Changing a nanobody against a bacterial NIPSNAP family protein

The target, a NIPSNAP family protein: MTAMSERIFELRTYVTNPGKLAALHRRFREHTLGLFERHGMEVVGFFTPTEGPDAERTLIYLLAFPDRATADQAWQNFRTDPDWIKAKDESEVDGPLMERIESQFLDPTDYSPVR

The starting nanobody binder, numbered sequentially along its chain: QVQLVESGGGLVQAGGSLRLSCAASGITISTFDMAWYRQDPGKQRALVARISSRGIIFYDDSVKGRFTISRDNAKNTVHLQMNSLKPEDTAVYYCNAQDALTDKFYWGQGTQVTVSS

In silico complex, binder last:
């Protein structure tokens, strides 16, 4: 198996507004996971920090895509999905969930067990 | 280049009204969640009112029944109608556009609202 990138990864960090992490988890559990599957967006893992100033407001997850163009198209399809739009609006009837979202695209190293 | 330009602030007596406007260029607001925030000196910006791309509205409890947020996607504008103003409403008000899936946050330059007793 060659070390040339077979896939590209996207590390996403969601930091919620205070008190909104449980609602974000519920949206992911009840809606977002299914929408990722529908749009061919492979989830590598979901994590929360064990420590740090924003640990109680943070969700971190890693996605995998065949390439950047596929990632961009998948996000465009996801963004316009009526079921996503409905889930977002319903999750935010008591105010917005997100304070900030960070994203970084990554190539795996040749020694990475996830490739 | 994205710009959000607020207008309509000013000095008003307690009990009075103001209408804030936010004109957007460089983006089409129809896909963005739009909001008004306020900032007091030395404090972080606080959400006042928000209207989602689908028209779902949230108000902070302190302004419920007095303020009305609206959007006009055809004119690419957002408004905040501020009625029954109180001295504690004095602040700089900022227009905000937020994309739900990215770190794209756009802020206006702010407009001063001063409510005198």

All structures and outcomes here are computational predictions, and none comes from an assay.

Is the binder change D103I predicted to harm binding? Yes, it is deleterious relative to the parent sequence, meaning the best design so far. D103, in CDR3, only grazes target I101. Isoleucine might seem a natural partner for that hydrophobic residue, but the candidate has no reliable placement on the target. The faint original contact does not explain the loss.

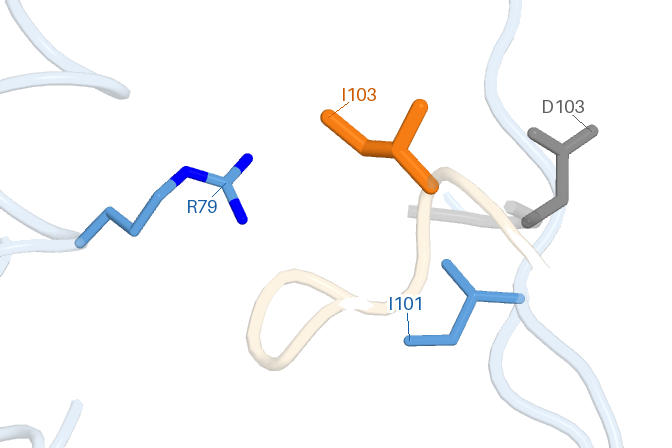
D103I laid onto the parent's pose near target R79 and I101, with the old side chain gray, the new one orange and target residues blue. Only one of the repeated predictions is pictured each time, with dashes for its possible hydrogen bonds; only those that persist from model to model count as bonds in the text.

Does predicted binding go up, down or stay flat after F105L? Down. The binder's F105, in CDR3, rests against target strand residues E99 and R100, and with leucine the complex becomes uncertain. A broad, flat ring probably covers this strand better than a smaller, branched side chain.

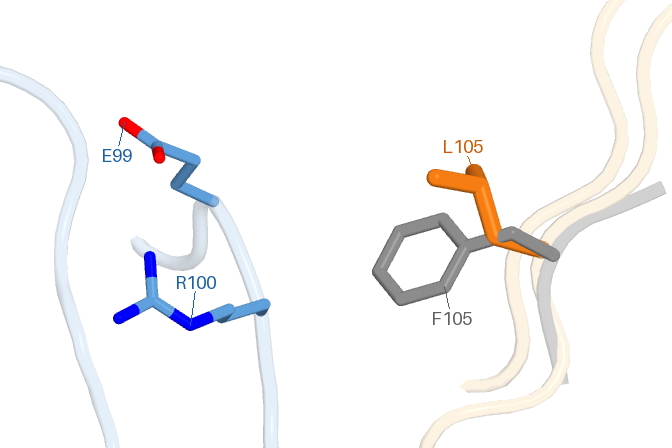
F105L with target E99 and R100.

How does D33T alter modelled recognition of the target? Recognition worsens. The binder's D33, in CDR1, forms a salt bridge with target K88, though it also sits near the like charge of target E92. Threonine leaves no dependable pose, suggesting that the bridge is worth more than the repulsion costs.

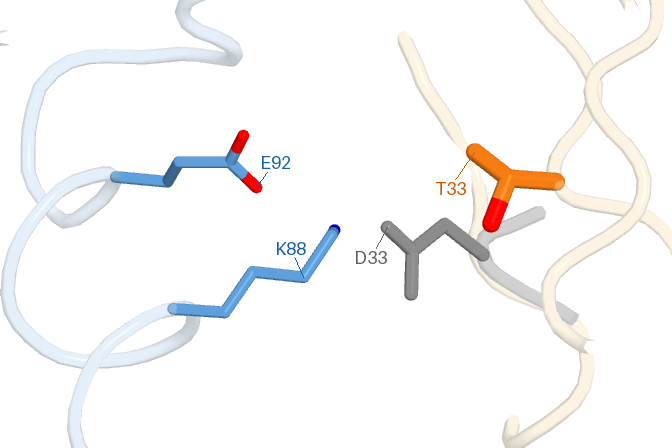
D33T with target K88 and E92.

What would you expect from D103V? Expect weaker binding. The light touch of the binder's D103 on target I101 gives way to an uncertain complex. Valine is smaller than isoleucine yet also loses ground, so bulk alone is an unlikely cause.

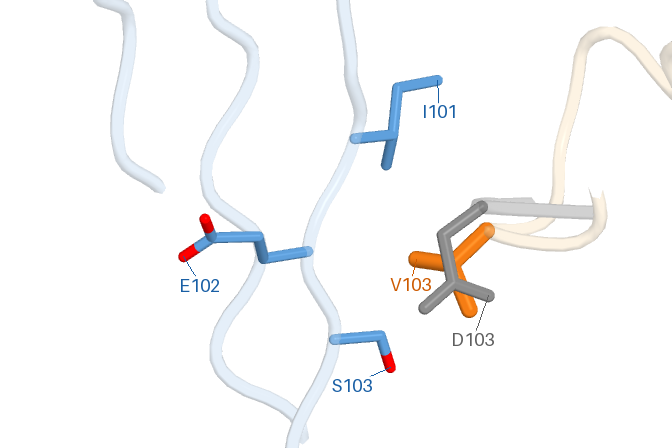
D103V with target I101, E102 and S103.

Can I order F58D without worrying about losing binding? No, binding is predicted to drop. The binder's F58, in CDR2, lies against the target loop at D94 and G95, and this candidate has no trustworthy pose. Glycine leaves backbone exposed for a ring to cover; aspartate probably gives up that cover while bringing negative charge toward target D94.

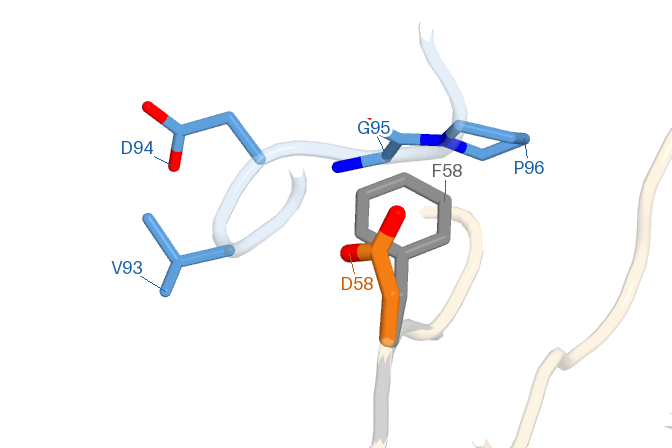
F58D laid onto the parent's pose beside target V93, D94, G95 and P96.

Is D103M deleterious to predicted binding? Yes. Flexible, unbranched methionine also turns the marginal contact with target I101 into an unresolved placement. Since isoleucine, valine and methionine all fall short, the binder's aspartate probably matters for its charge or polarity.

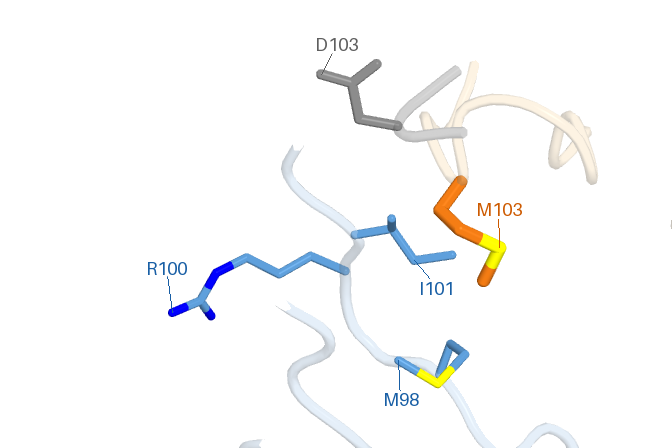
D103M laid onto the parent's pose near target M98, R100 and I101.

Up, down or flat: predicted binding after L101G? About flat. The binder's L101, in CDR3, nestles against target W75, F78, R79 and W84, and its backbone hydrogen-bonds to target R12. Glycine removes the side chain, and the pose becomes uncertain. The contacts do not explain why so little changes overall, and the parent sequence stays.

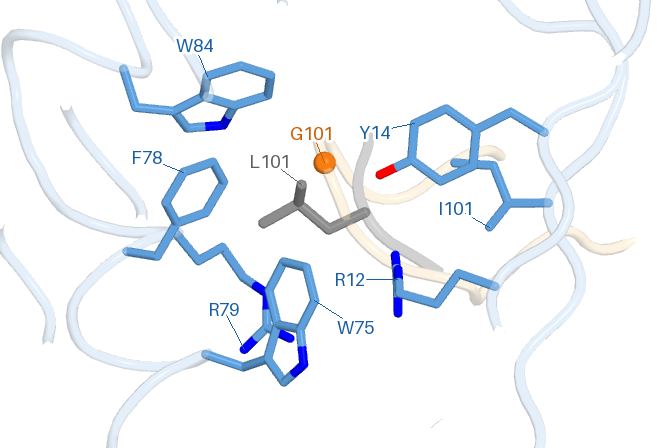
L101G with target R12, Y14, W75, F78, R79, W84 and I101.

How does D33S alter the way the binder is predicted to recognise the target? Recognition worsens. Serine is small and polar, but cannot replace the salt bridge to target K88, and no clear pose emerges. As with threonine, a hydroxyl appears to be a poor substitute for the charge.

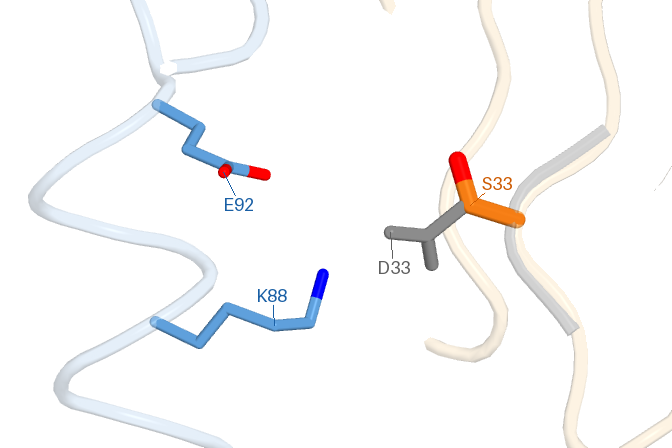
D33S laid onto the parent's pose beside target K88 and E92.

What would you expect if L101V were applied to the binder? Expect roughly unchanged binding. Valine keeps the backbone hydrogen bond to target R12 and the contacts with target W75, F78, R79 and W84. Binder R50 also settles against target E92, and binder D103 against target I101, without net benefit. Taken with glycine, this suggests that leucine's bulk adds little here. The change is not kept.

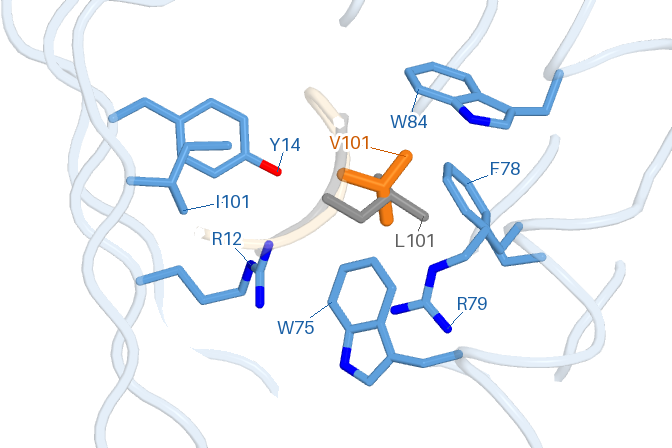
L101V with target R12, Y14, W75, F78, R79, W84 and I101.

Can I order K104E without risking binding? Yes, binding is predicted to improve greatly, and this candidate becomes the parent sequence. Neither lysine nor glutamate at this CDR3 position touches the target consistently, so contacts do not explain the gain. The charge reversal might suit a loop that approaches target R12, R79 and R100, or it might influence the loop's shape.

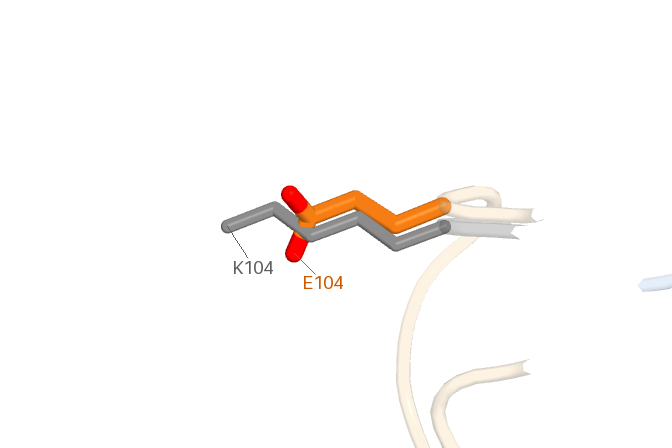
K104E, with no target residue close enough to be drawn.

Is D33H predicted to be deleterious? Yes, severely so against the new parent sequence. Histidine is bulkier than aspartate and lacks its negative charge, so it cannot offer target K88 the same salt bridge. The binder no longer has a convincing placement.

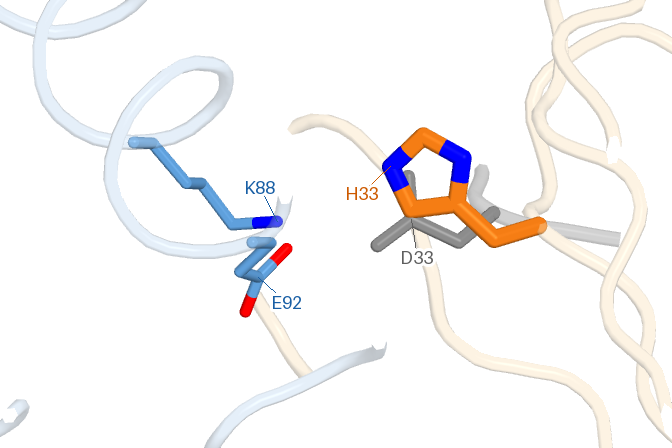
D33H with target K88 and E92.

Is modelled binding up, down or flat after D33Q? Far down. Glutamine can form hydrogen bonds, but it is neutral, and the pose that held the bridge to target K88 becomes doubtful. Threonine, serine, histidine and glutamine all lack the carboxylate, making its loss the likeliest shared cause.

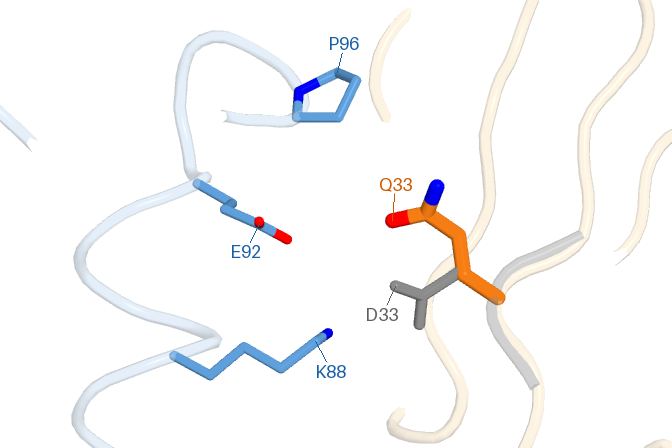
D33Q laid onto the parent's pose near target K88, E92 and P96.

How does R50V alter predicted recognition? Recognition worsens sharply. The binder's R50, in CDR2, forms a salt bridge with target E92 and leans on target P96, close to the like charge of target K88. Valine keeps only the P96 contact. Binder I56 also loses target D89, and binder L101 loses target W75, suggesting that the bridge helps seat the wider interface.

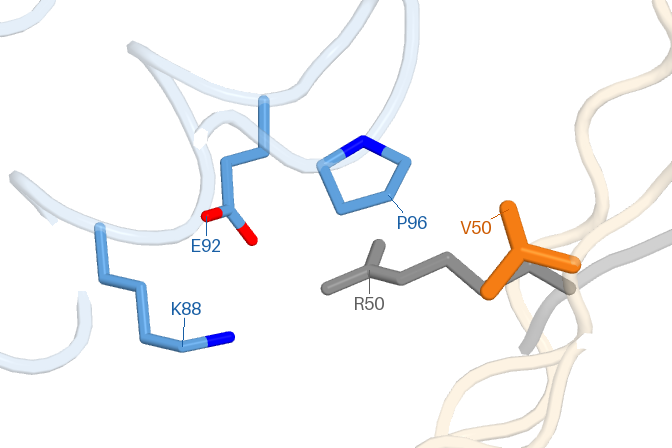
R50V with target K88, E92 and P96.

What would you expect from A100P? Expect stronger binding, so the change joins K104E in the parent sequence. The binder's A100, in CDR3, sits against target K88, whereas proline only brushes target K88 and R79, and the pose shifts. Binder D103 gains salt bridges to target R12 and R79, and framework Y37 gains a hydrogen bond to target N17. In exchange, binder D99 loses its bridge to target R79, and binder L101 loses its hydrogen bond to target R12 and its contact with target W75. Proline restricts the backbone, so it probably helps by reshaping the loop.

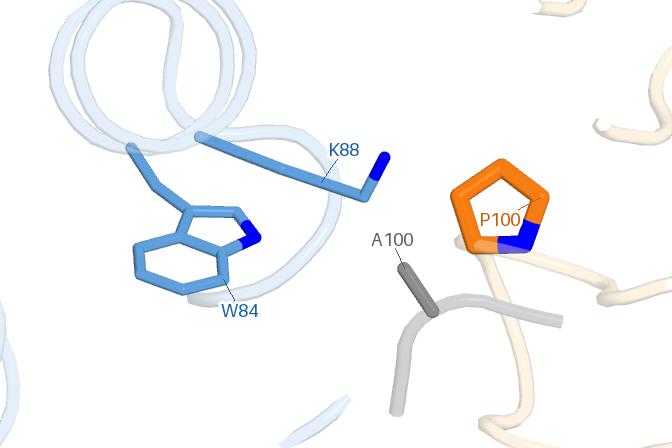
A100P with target W84 and K88.

Can I order Q98Y and count on keeping binding? As far as the prediction goes, yes: binding should improve, and the change is carried forward. The binder's Q98, in CDR3, skims target M98, while tyrosine lightly reaches target K88 and I101. The ring may fill space or support the loop, but such faint contacts do not settle the reason.

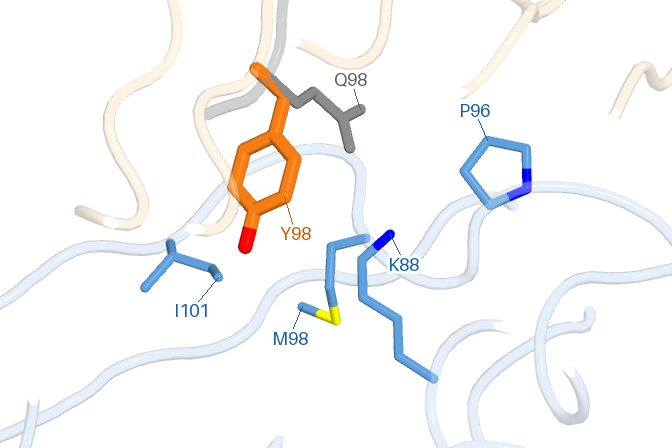
Q98Y with target K88, P96, M98 and I101.

Is L101I deleterious to modelled binding? Yes, and the parent sequence stays. In the shifted pose, the binder's L101 only grazes target R79 and T80. Isoleucine gains a backbone hydrogen bond to target R79, so the contacts do not explain the decline. Similarly branched valine was neutral before proline was introduced, so the position's tolerance may depend on the surrounding loop.

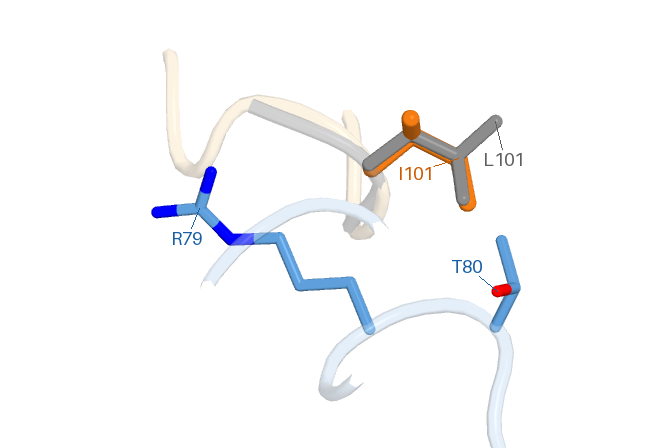
L101I with target R79 and T80.

Up, down or flat: predicted binding after I56E? Down, so the change is dropped. The binder's I56, in CDR2, rests against target D89. Glutamate replaces that contact with a negative charge close to the aspartate, and repulsion is the likely cost.

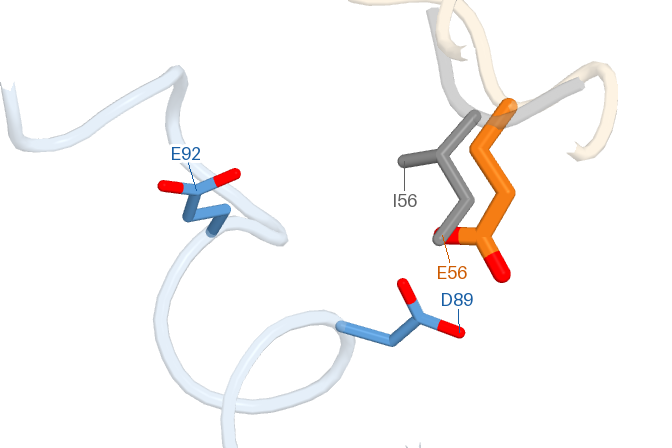
I56E with target D89 and E92.

The best design overall carries Q98Y+A100P+K104E. Its predicted binding is far better than that of the starting nanobody, and its interface is modelled with confidence.

Its sequence is: QVQLVESGGGLVQAGGSLRLSCAASGITISTFDMAWYRQDPGKQRALVARISSRGIIFYDDSVKGRFTISRDNAKNTVHLQMNSLKPEDTAVYYCNAYDPLTDEFYWGQGTQVTVSS

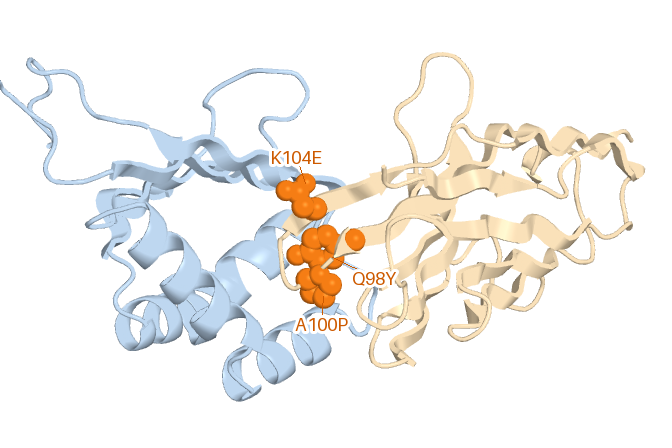
The whole final complex, with the target pale blue, the binder pale orange and side chains that differ from the start as orange spheres.

What does this target want from a binder? The predictions favor complementary charges along its helix: aspartate at binder position 33 for target K88, and arginine at 50 for target E92. They also favor aspartate at binder 103, which bridges target R12 and R79 in the final pose. Around these, they favor phenylalanine at binder 58 over target D94 and G95, phenylalanine at 105 along target M98 to I101, and uncharged isoleucine at 56 beside target D89. Binder R54 meets target I85 and D89, L47 meets target P96, and Y37 meets target N17, though none of these was varied.

Within CDR3, the predictions favor tyrosine at 98, proline at 100 and glutamate at 104, despite little or no direct contact, and keeping leucine at 101. They argue against removing the charges at binder 33, 50 or 103, replacing the rings at 58 and 105, and placing acids at 56 or 58, where the target already presents its own.